The target is the C-terminal domain of glutathione S-transferase 1 from Onchocerca volvulus.

Target sequence: NDWEEAKIMAVVLNIDELFQKLIPWTHEKNTTKKAELFRNLSESDVMPFLGRYEKFLKESTTGHIVGNKVSVADLTVFNMLMTLDDEVKLEEYPQLASFVNKIGQMPGIKEWIKKRPKTYF

Starting nanobody, numbered sequentially along the chain: QVQLQESGGGLVQPGSSLRLSCAASGFTFIDLYMAWVRQAPGKGPEWVSSINVLTGTTWYATSVKGRFSISRDNPSKTLYLQMNSLRPEDSAVYYCARSLFFLLLRGGAYRGQGTQVTVSS

Co-folded model of the target and the binder:
Amino acid sequence: NDWEEAKIMAVVLNIDELFQKLIPWTHEKNTTKKAELFRNLSESDVMPFLGRYEKFLKESTTGHIVGNKVSVADLTVFNMLMTLDDEVKLEEYPQLASFVNKIGQMPGIKEWIKKRPKTYF
Amino acid sequence: QVQLQESGGGLVQPGSSLRLSCAASGFTFIDLYMAWVRQAPGKGPEWVSSINVLTGTTWYATSVKGRFSISRDNPSKTLYLQMNSLRPEDSAVYYCARSLFFLLLRGGAYRGQGTQVTVSS
Repeated sequence: NDWEEAKIMAVVLNIDELFQKLIPWTHEKNTTKKAELFRNLSESDVMPFLGRYEKFLKESTTGHIVGNKVSVADLTVFNMLMTLDDEVKLEEYPQLASFVNKIGQMPGIKEWIKKRPKTYF
Repeated sequence: QVQLQESGGGLVQPGSSLRLSCAASGFTFIDLYMAWVRQAPGKGPEWVSSINVLTGTTWYATSVKGRFSISRDNPSKTLYLQMNSLRPEDSAVYYCARSLFFLLLRGGAYRGQGTQVTVSS
């Protein structure tokens, strides 16, 4: 419905903005500079993102970001979590860890991940 | 089946413009991002630009920001890269890519055969 569509777009746009902030970190090749870039992003952007969605999922009855079935909002949050993977310890965020596993095991998504080329960028 | 076909490359002089095209088919709801990636001889792949196919949000590598513009024609599902003020260091094979993952930072992507851009006096 229109209410759910608006909430989905708000999630996607907020995550688009977080991706913008991550770009310098993701492409930095100097290990010392890369670590400093992430440290700065962690307090201002990454930890608030993790905390927000951990709390949201803890309070959720459906396990989805919006509504009661998979949407682009779920895929977008999933993608951000996969991007942050080794830089954050999801053991400290059990709802997010469960969410990542749930979304990653969905047939369409599981099949896409299995079939994708193994390219390194 | 995802299919990508790049075109529009060529040999041009410094300061010239080129417009690359990518015909794409086989879209699904999990194909959230399209991107341009380039690879010069003897170098690793370099991310150039991305677009969120749902929101239209665009992102650019620092080396091309202000000179290159990514866009997508919704009816034809064609991705474009407008390249202005070309420099010799822009010479590379340019690949169109589509992926679940943002900026191809995490995992692989589907890409085409590439189109050669050579900027030389």

All structures and binding effects below are model predictions, and experiments might show something different.

## Candidate 1: Y33->L, L104->V, G108->L

Combining Y33->L in the binder's CDR1 with L104->V and G108->L in CDR3 gives a large predicted loss against the starting design. Originally, binder Y33 hydrogen-bonds to target N79, binder L104 rests against target F121, and binder G108 grazes target W112, R116, P117 and T119. Leucine cannot make the tyrosine's side-chain hydrogen bond and needs far more room than glycine. However, the candidate has no reliable modelled pose, and the loss cannot be assigned to any one substitution.

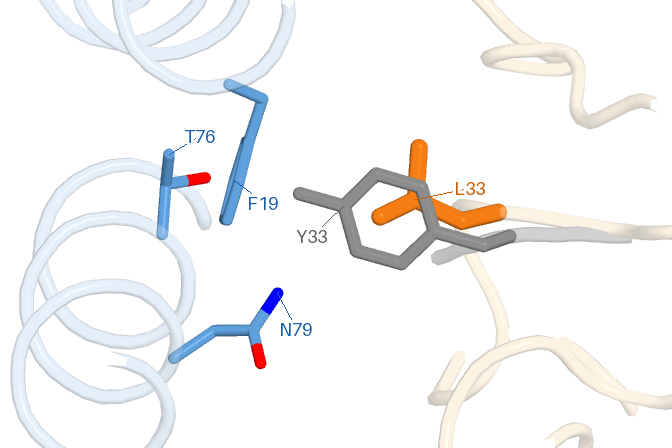
Y33->L is overlaid on the earlier pose near target F19, T76 and N79, with the old side chain in gray, the new one in orange and target residues in blue. Throughout, dashed lines are the polar contacts of just the one model drawn; the text follows the consensus of the predictions, so the two can differ.

## Candidate 2: L32->D

L32->D in CDR1 is predicted to be severely damaging. In the incumbent, still the starting design, binder L32 makes a hydrophobic contact with target L75. With aspartate, the nanobody cannot be placed with confidence. A likely reason is the cost of taking a carboxylate out of water and setting it against a nonpolar surface.

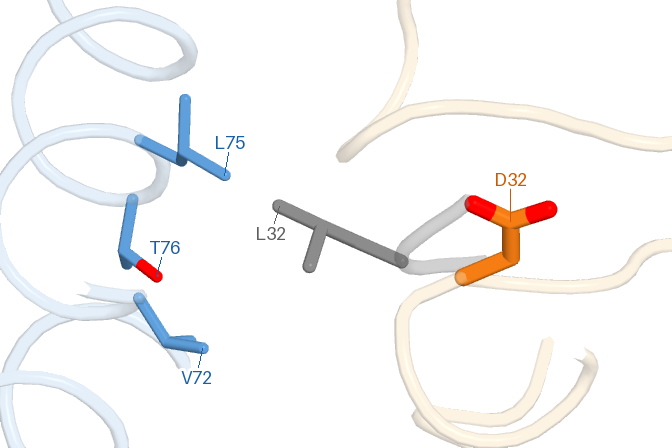
L32->D is overlaid on the earlier pose beside target V72, L75 and T76.

## Candidate 3: T57->K

With T57->K in CDR2, predicted binding is greatly reduced. Binder T57 hydrogen-bonds to target D16, as do binder N52 and T55. Lysine still touches D16 but forms neither a hydrogen bond nor a salt bridge, despite its opposite charge. Nearby, N52 loses its packing against D16, and binder Y33 shifts its hydrogen bond from target N79 to D16. The aspartate appears better served by a short, well-positioned hydroxyl than by a long, flexible cation.

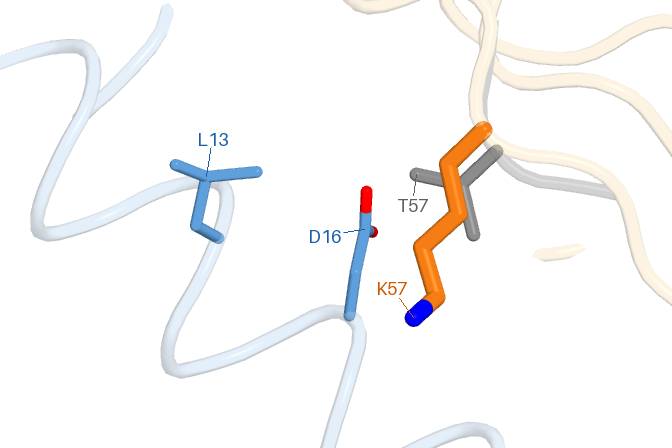
T57->K is shown with target L13 and D16.

## Candidate 4: W59->L

The CDR2 substitution W59->L scores far below the incumbent. The tryptophan spans target D16, F19, Q20 and I23 along a helix, whereas leucine reaches only Q20 and I23. Binder Y33 again switches from target N79 to D16, and binder N52 loses its packing there. Hydrophobicity alone seems insufficient at this position, where the broad indole ring covers more of the helix.

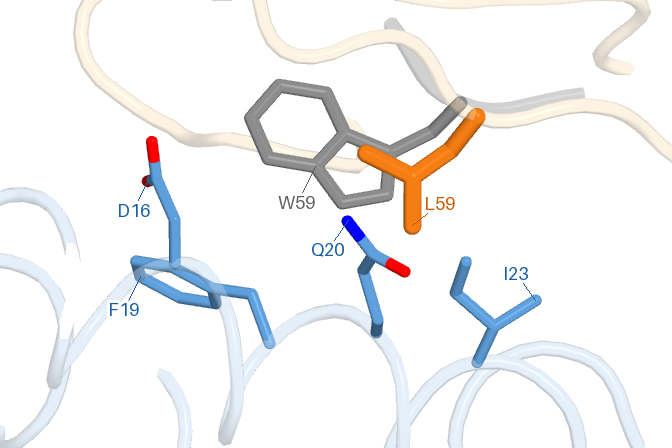
W59->L is shown with target D16, F19, Q20 and I23.

## Candidate 5: F102->R

A large predicted loss follows F102->R in CDR3. Binder F102 lies against target F19 and hydrogen-bonds through its backbone to target N79. Arginine keeps contact with F19 and adds a salt bridge to target D16, but the backbone bond disappears, as does the bond from binder Y33 to N79. The new ion pair probably cannot repay those losses and the cost of putting a charge in an aromatic contact.

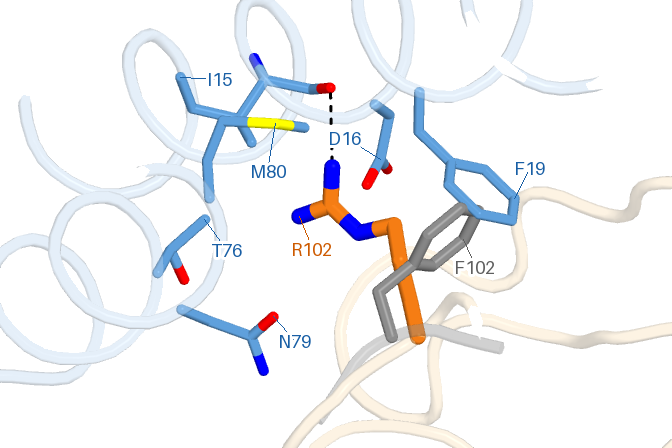
F102->R is shown among target residues including D16, F19 and N79.

## Candidate 6: L54->T

L54->T in CDR2 improves predicted binding and is carried forward in a new incumbent. The leucine sits against target M9, V12 and V72, while the smaller threonine only skims M9 and V72. Other binder residues gain contacts: F29 with target V70 and S71, and T55 with target M9. Removing bulk may let CDR1 and CDR2 settle more closely onto the surface.

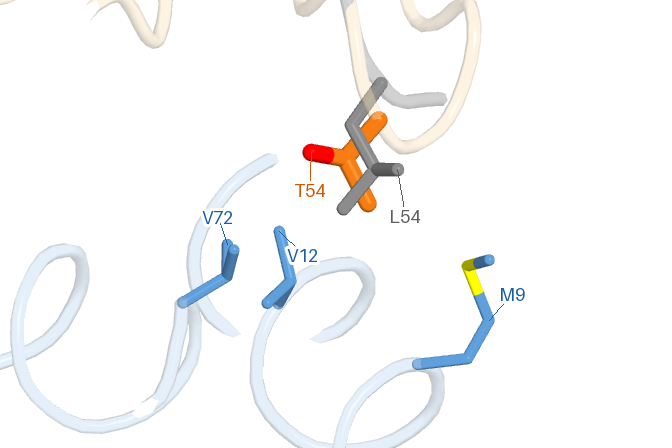
L54->T is shown with target M9, V12 and V72.

## Candidate 7: F29->Y, T57->H, G108->S

Together, F29->Y in CDR1, T57->H in CDR2 and G108->S in CDR3 sharply reduce predicted binding. Binder F29 covers target V70, S71, V72 and L75. Of these, tyrosine keeps only L75, instead reaching target M106 and hydrogen-bonding to the backbone of target P107. Binder H57 touches target D16 without the threonine's hydrogen bond, and binder S108 remains peripheral. The missing D16 bond echoes candidate 3 and plausibly contributes, although the effects are not separated.

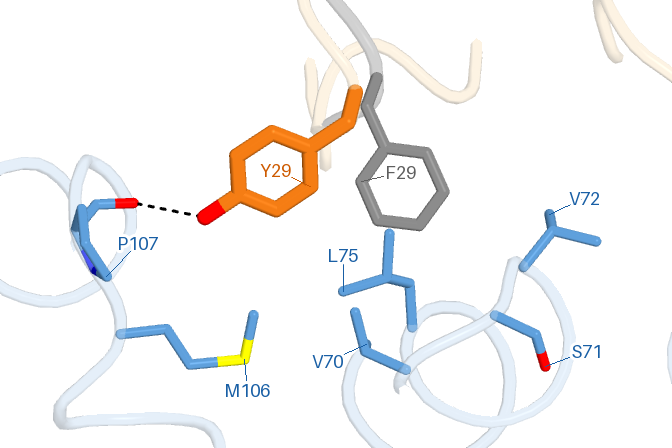
F29->Y is shown with target V70, S71, V72, L75, M106 and P107.

## Candidate 8: I30->D

I30->D in CDR1 scores far below the incumbent. Binder I30 nestles against a hydrophobic patch formed by target L75, I109 and W112, and the aspartate variant yields no dependable pose. As at binder position 32, the probable problem is a charge facing nonpolar side chains.

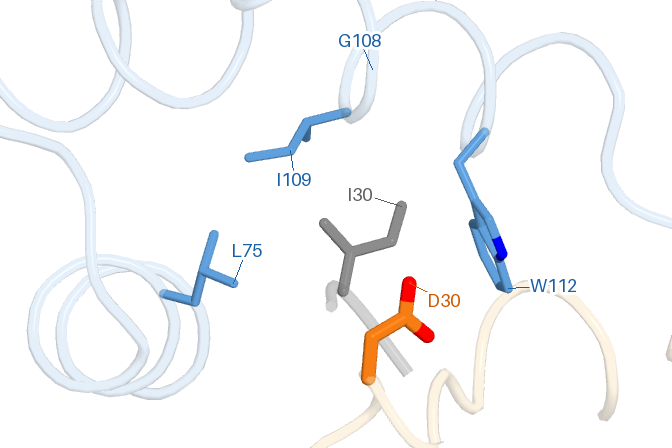
I30->D is overlaid on the earlier pose near target L75, G108, I109 and W112.

## Candidate 9: L105->Q

L105->Q in CDR3 is predicted to be advantageous, and it joins L54->T in the incumbent. The leucine contacts target T26, whereas glutamine hydrogen-bonds to target H27 and lies against target Y120. The adjacent binder R106 also rearranges, trading its salt bridge to target D85 for one to D86, bonding to the backbone of target T83 and giving up packing against target M82 and a backbone bond to target R116. An amide may suit this partly polar edge better, though the gain could also come from the rearrangement.

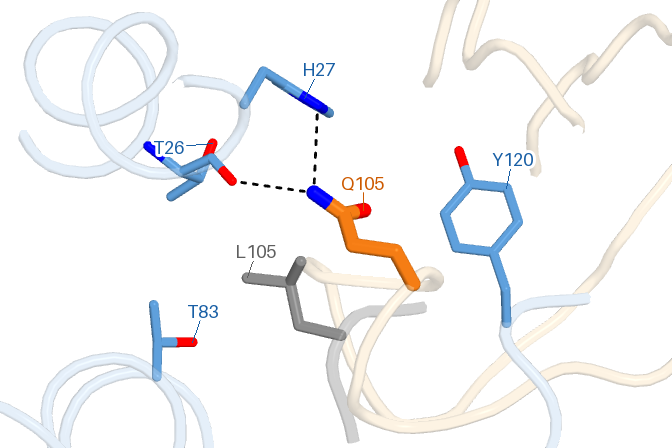
L105->Q is shown with target T26, H27, T83 and Y120.

## Candidate 10: L100->N

The CDR3 substitution L100->N produces a large predicted loss. Binder L100 leans on target W112 while its backbone hydrogen-bonds to target N79. Asparagine is of similar size, yet the model finds no convincing placement for the candidate. Its polar amide is presumably a poor replacement for hydrocarbon beside the indole ring.

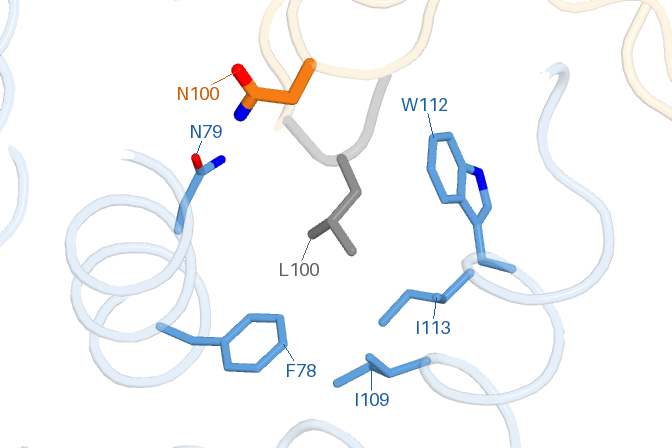
L100->N is overlaid on the earlier pose near target F78, N79, I109, W112 and I113.

## Candidate 11: R98->V, G107->Y, A109->G

The CDR3 combination R98->V, G107->Y and A109->G scores above the incumbent, and all three substitutions are carried forward. Binder Y107 keeps the glycine's backbone hydrogen bond to target R116, and now both packs against target M82 and hydrogen-bonds to its backbone. Binder G109 forms a main-chain hydrogen bond with target P117, which alanine only brushes. Binder R98 has a marginal contact with target W112, and valine has no persistent target contact. The tyrosine's added interactions are an attractive explanation, but this candidate does not isolate them.

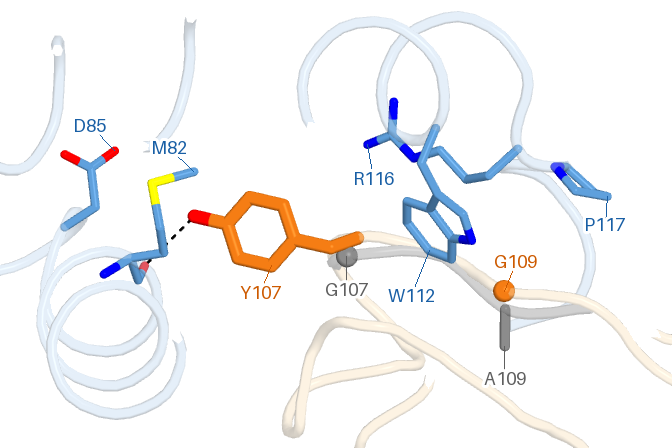
G107->Y and A109->G are shown with target M82, D85, W112, R116 and P117.

## Candidate 12: I30->D, L104->I, G109->E

When I30->D in CDR1 accompanies L104->I and G109->E in CDR3, predicted binding is reduced. Binder D30 gives up the isoleucine's contacts with target L75, I109 and W112. Binder E109 touches target T119 but lacks the main-chain bond to target P117, and binder position 104 has no lasting contact before or after. Candidate 8 makes I30->D a likely contributor. The loss is milder here, on a different incumbent, and the contacts do not establish why.

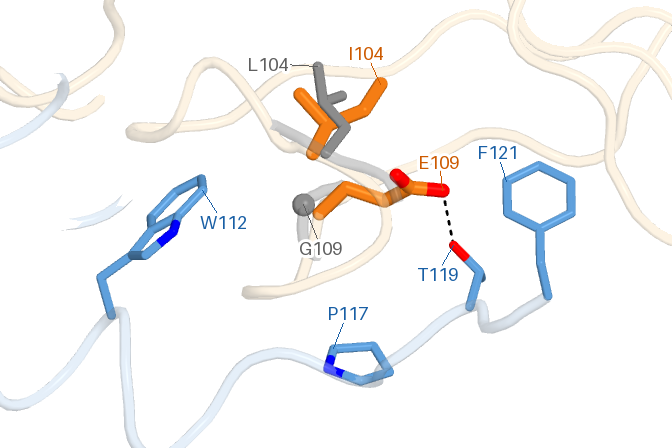
G109->E and L104->I are shown with target W112, P117, T119 and F121.

## Candidate 13: Y110->L

Y110->L in CDR3 leaves predicted binding essentially unchanged, so the incumbent stays. The tyrosine contacts target W112, R116 and P117, while leucine retains only P117, and binder Y33 gains contact with target N79. The ring's wider coverage seems either dispensable or offset by that adjustment.

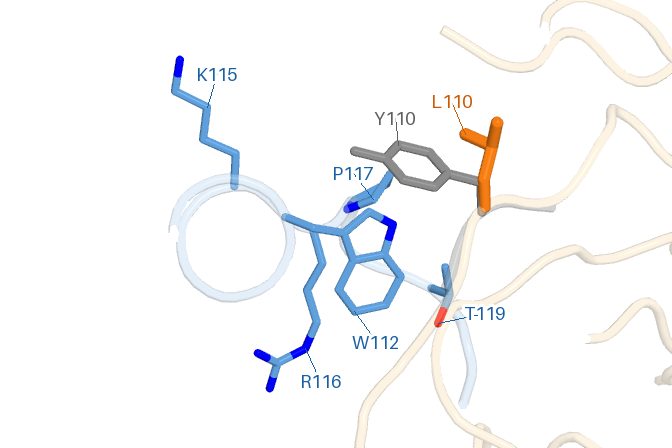
Y110->L is shown with target W112, K115, R116, P117 and T119.

## Candidate 14: F29->S, W59->H, L100->I

The set of F29->S in CDR1, W59->H in CDR2 and L100->I in CDR3 is predicted to be highly damaging. Binder S29 loses the phenylalanine's contacts with target V70, S71 and L75. Binder H59 hydrogen-bonds to target Q20 and still touches I23, but no longer reaches target D16 or F19. Binder I100 preserves the leucine's interactions with target N79 and W112. The smaller side chains at 29 and 59 are therefore the likelier causes, the latter consistent with candidate 4.

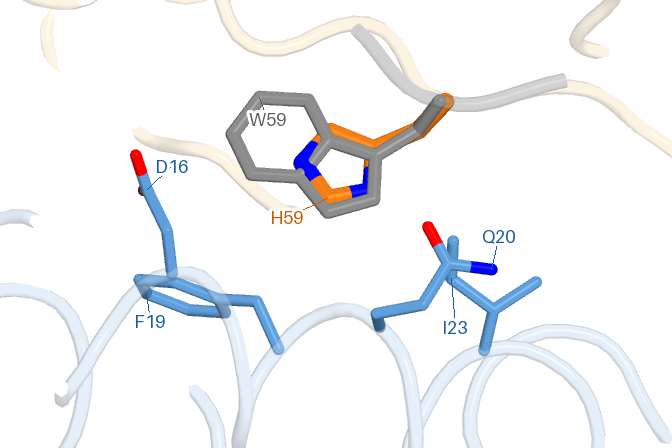
W59->H is shown with target D16, F19, Q20 and I23.

## Candidate 15: I30->L

I30->L in CDR1 is predicted to be tolerated, scoring about level with the incumbent, which is retained. Leucine keeps the contacts with target L75, I109 and W112 and adds target G108. Set beside the aspartate variants, this suggests that the patch needs a hydrophobic partner but accepts different branching.

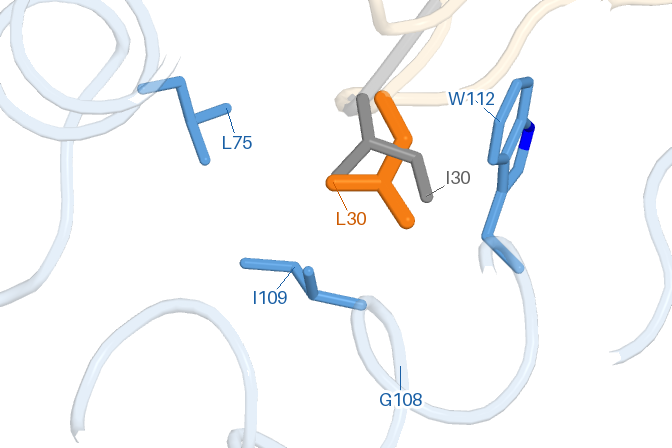
I30->L is shown with target L75, G108, I109 and W112.

## Candidate 16: G109->A

The CDR3 reversion G109->A brings no clear predicted gain or loss, and the incumbent keeps glycine. Alanine loses the main-chain hydrogen bond to target P117 and makes only glancing contact with it and target W112. That bond thus appears to add little, which points to G107->Y, R98->V or both as the source of the gain in candidate 11.

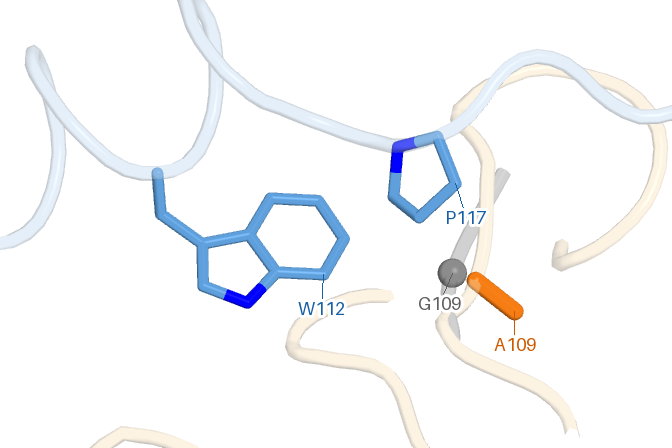
G109->A is shown with target W112 and P117.

## Final design and target preferences

The best design overall is candidate 11, which carries L54->T, R98->V, L105->Q, G107->Y and A109->G. It scores far above the starting nanobody, and its interface is predicted with confidence.

Final sequence: QVQLQESGGGLVQPGSSLRLSCAASGFTFIDLYMAWVRQAPGKGPEWVSSINVTTGTTWYATSVKGRFSISRDNPSKTLYLQMNSLRPEDSAVYYCAVSLFFLLQRYGGYRGQGTQVTVSS

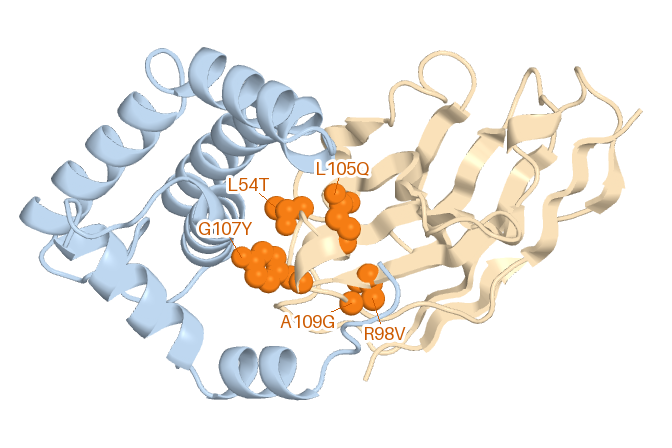
The final complex is shown with the target in pale blue, the binder in pale orange and side chains that differ from the start as orange spheres.

The predictions favor hydrophobic side chains over the target surface around L75, I109 and W112, supplied by binder F29, isoleucine or leucine at 30, L32 and L100. Along the target helix bearing D16, F19 and I23, they favor large aromatics at binder 59 and 102, with the short, neutral hydrogen-bond donors N52, T55 and T57 around the aspartate. In CDR3, the preferred design makes backbone bonds to target N79 and R116, pairs binder R106 with target D85 and D86, and sets binder Y107 against target M82. Framework residues V37 and P45 meet target F121, and framework W47 meets target I23 and H27, though these positions are untested.

Threonine is preferred over leucine at binder 54, and glutamine over leucine at 105, although neither is a main contact in the final model. Binder positions 109 and 110 accept alanine and leucine, respectively. The predictions argue against charged or polar replacements at binder 30, 32, 100 and 102, a smaller side chain at 59, and a bulkier one at 57 that gives up the hydrogen bond to target D16.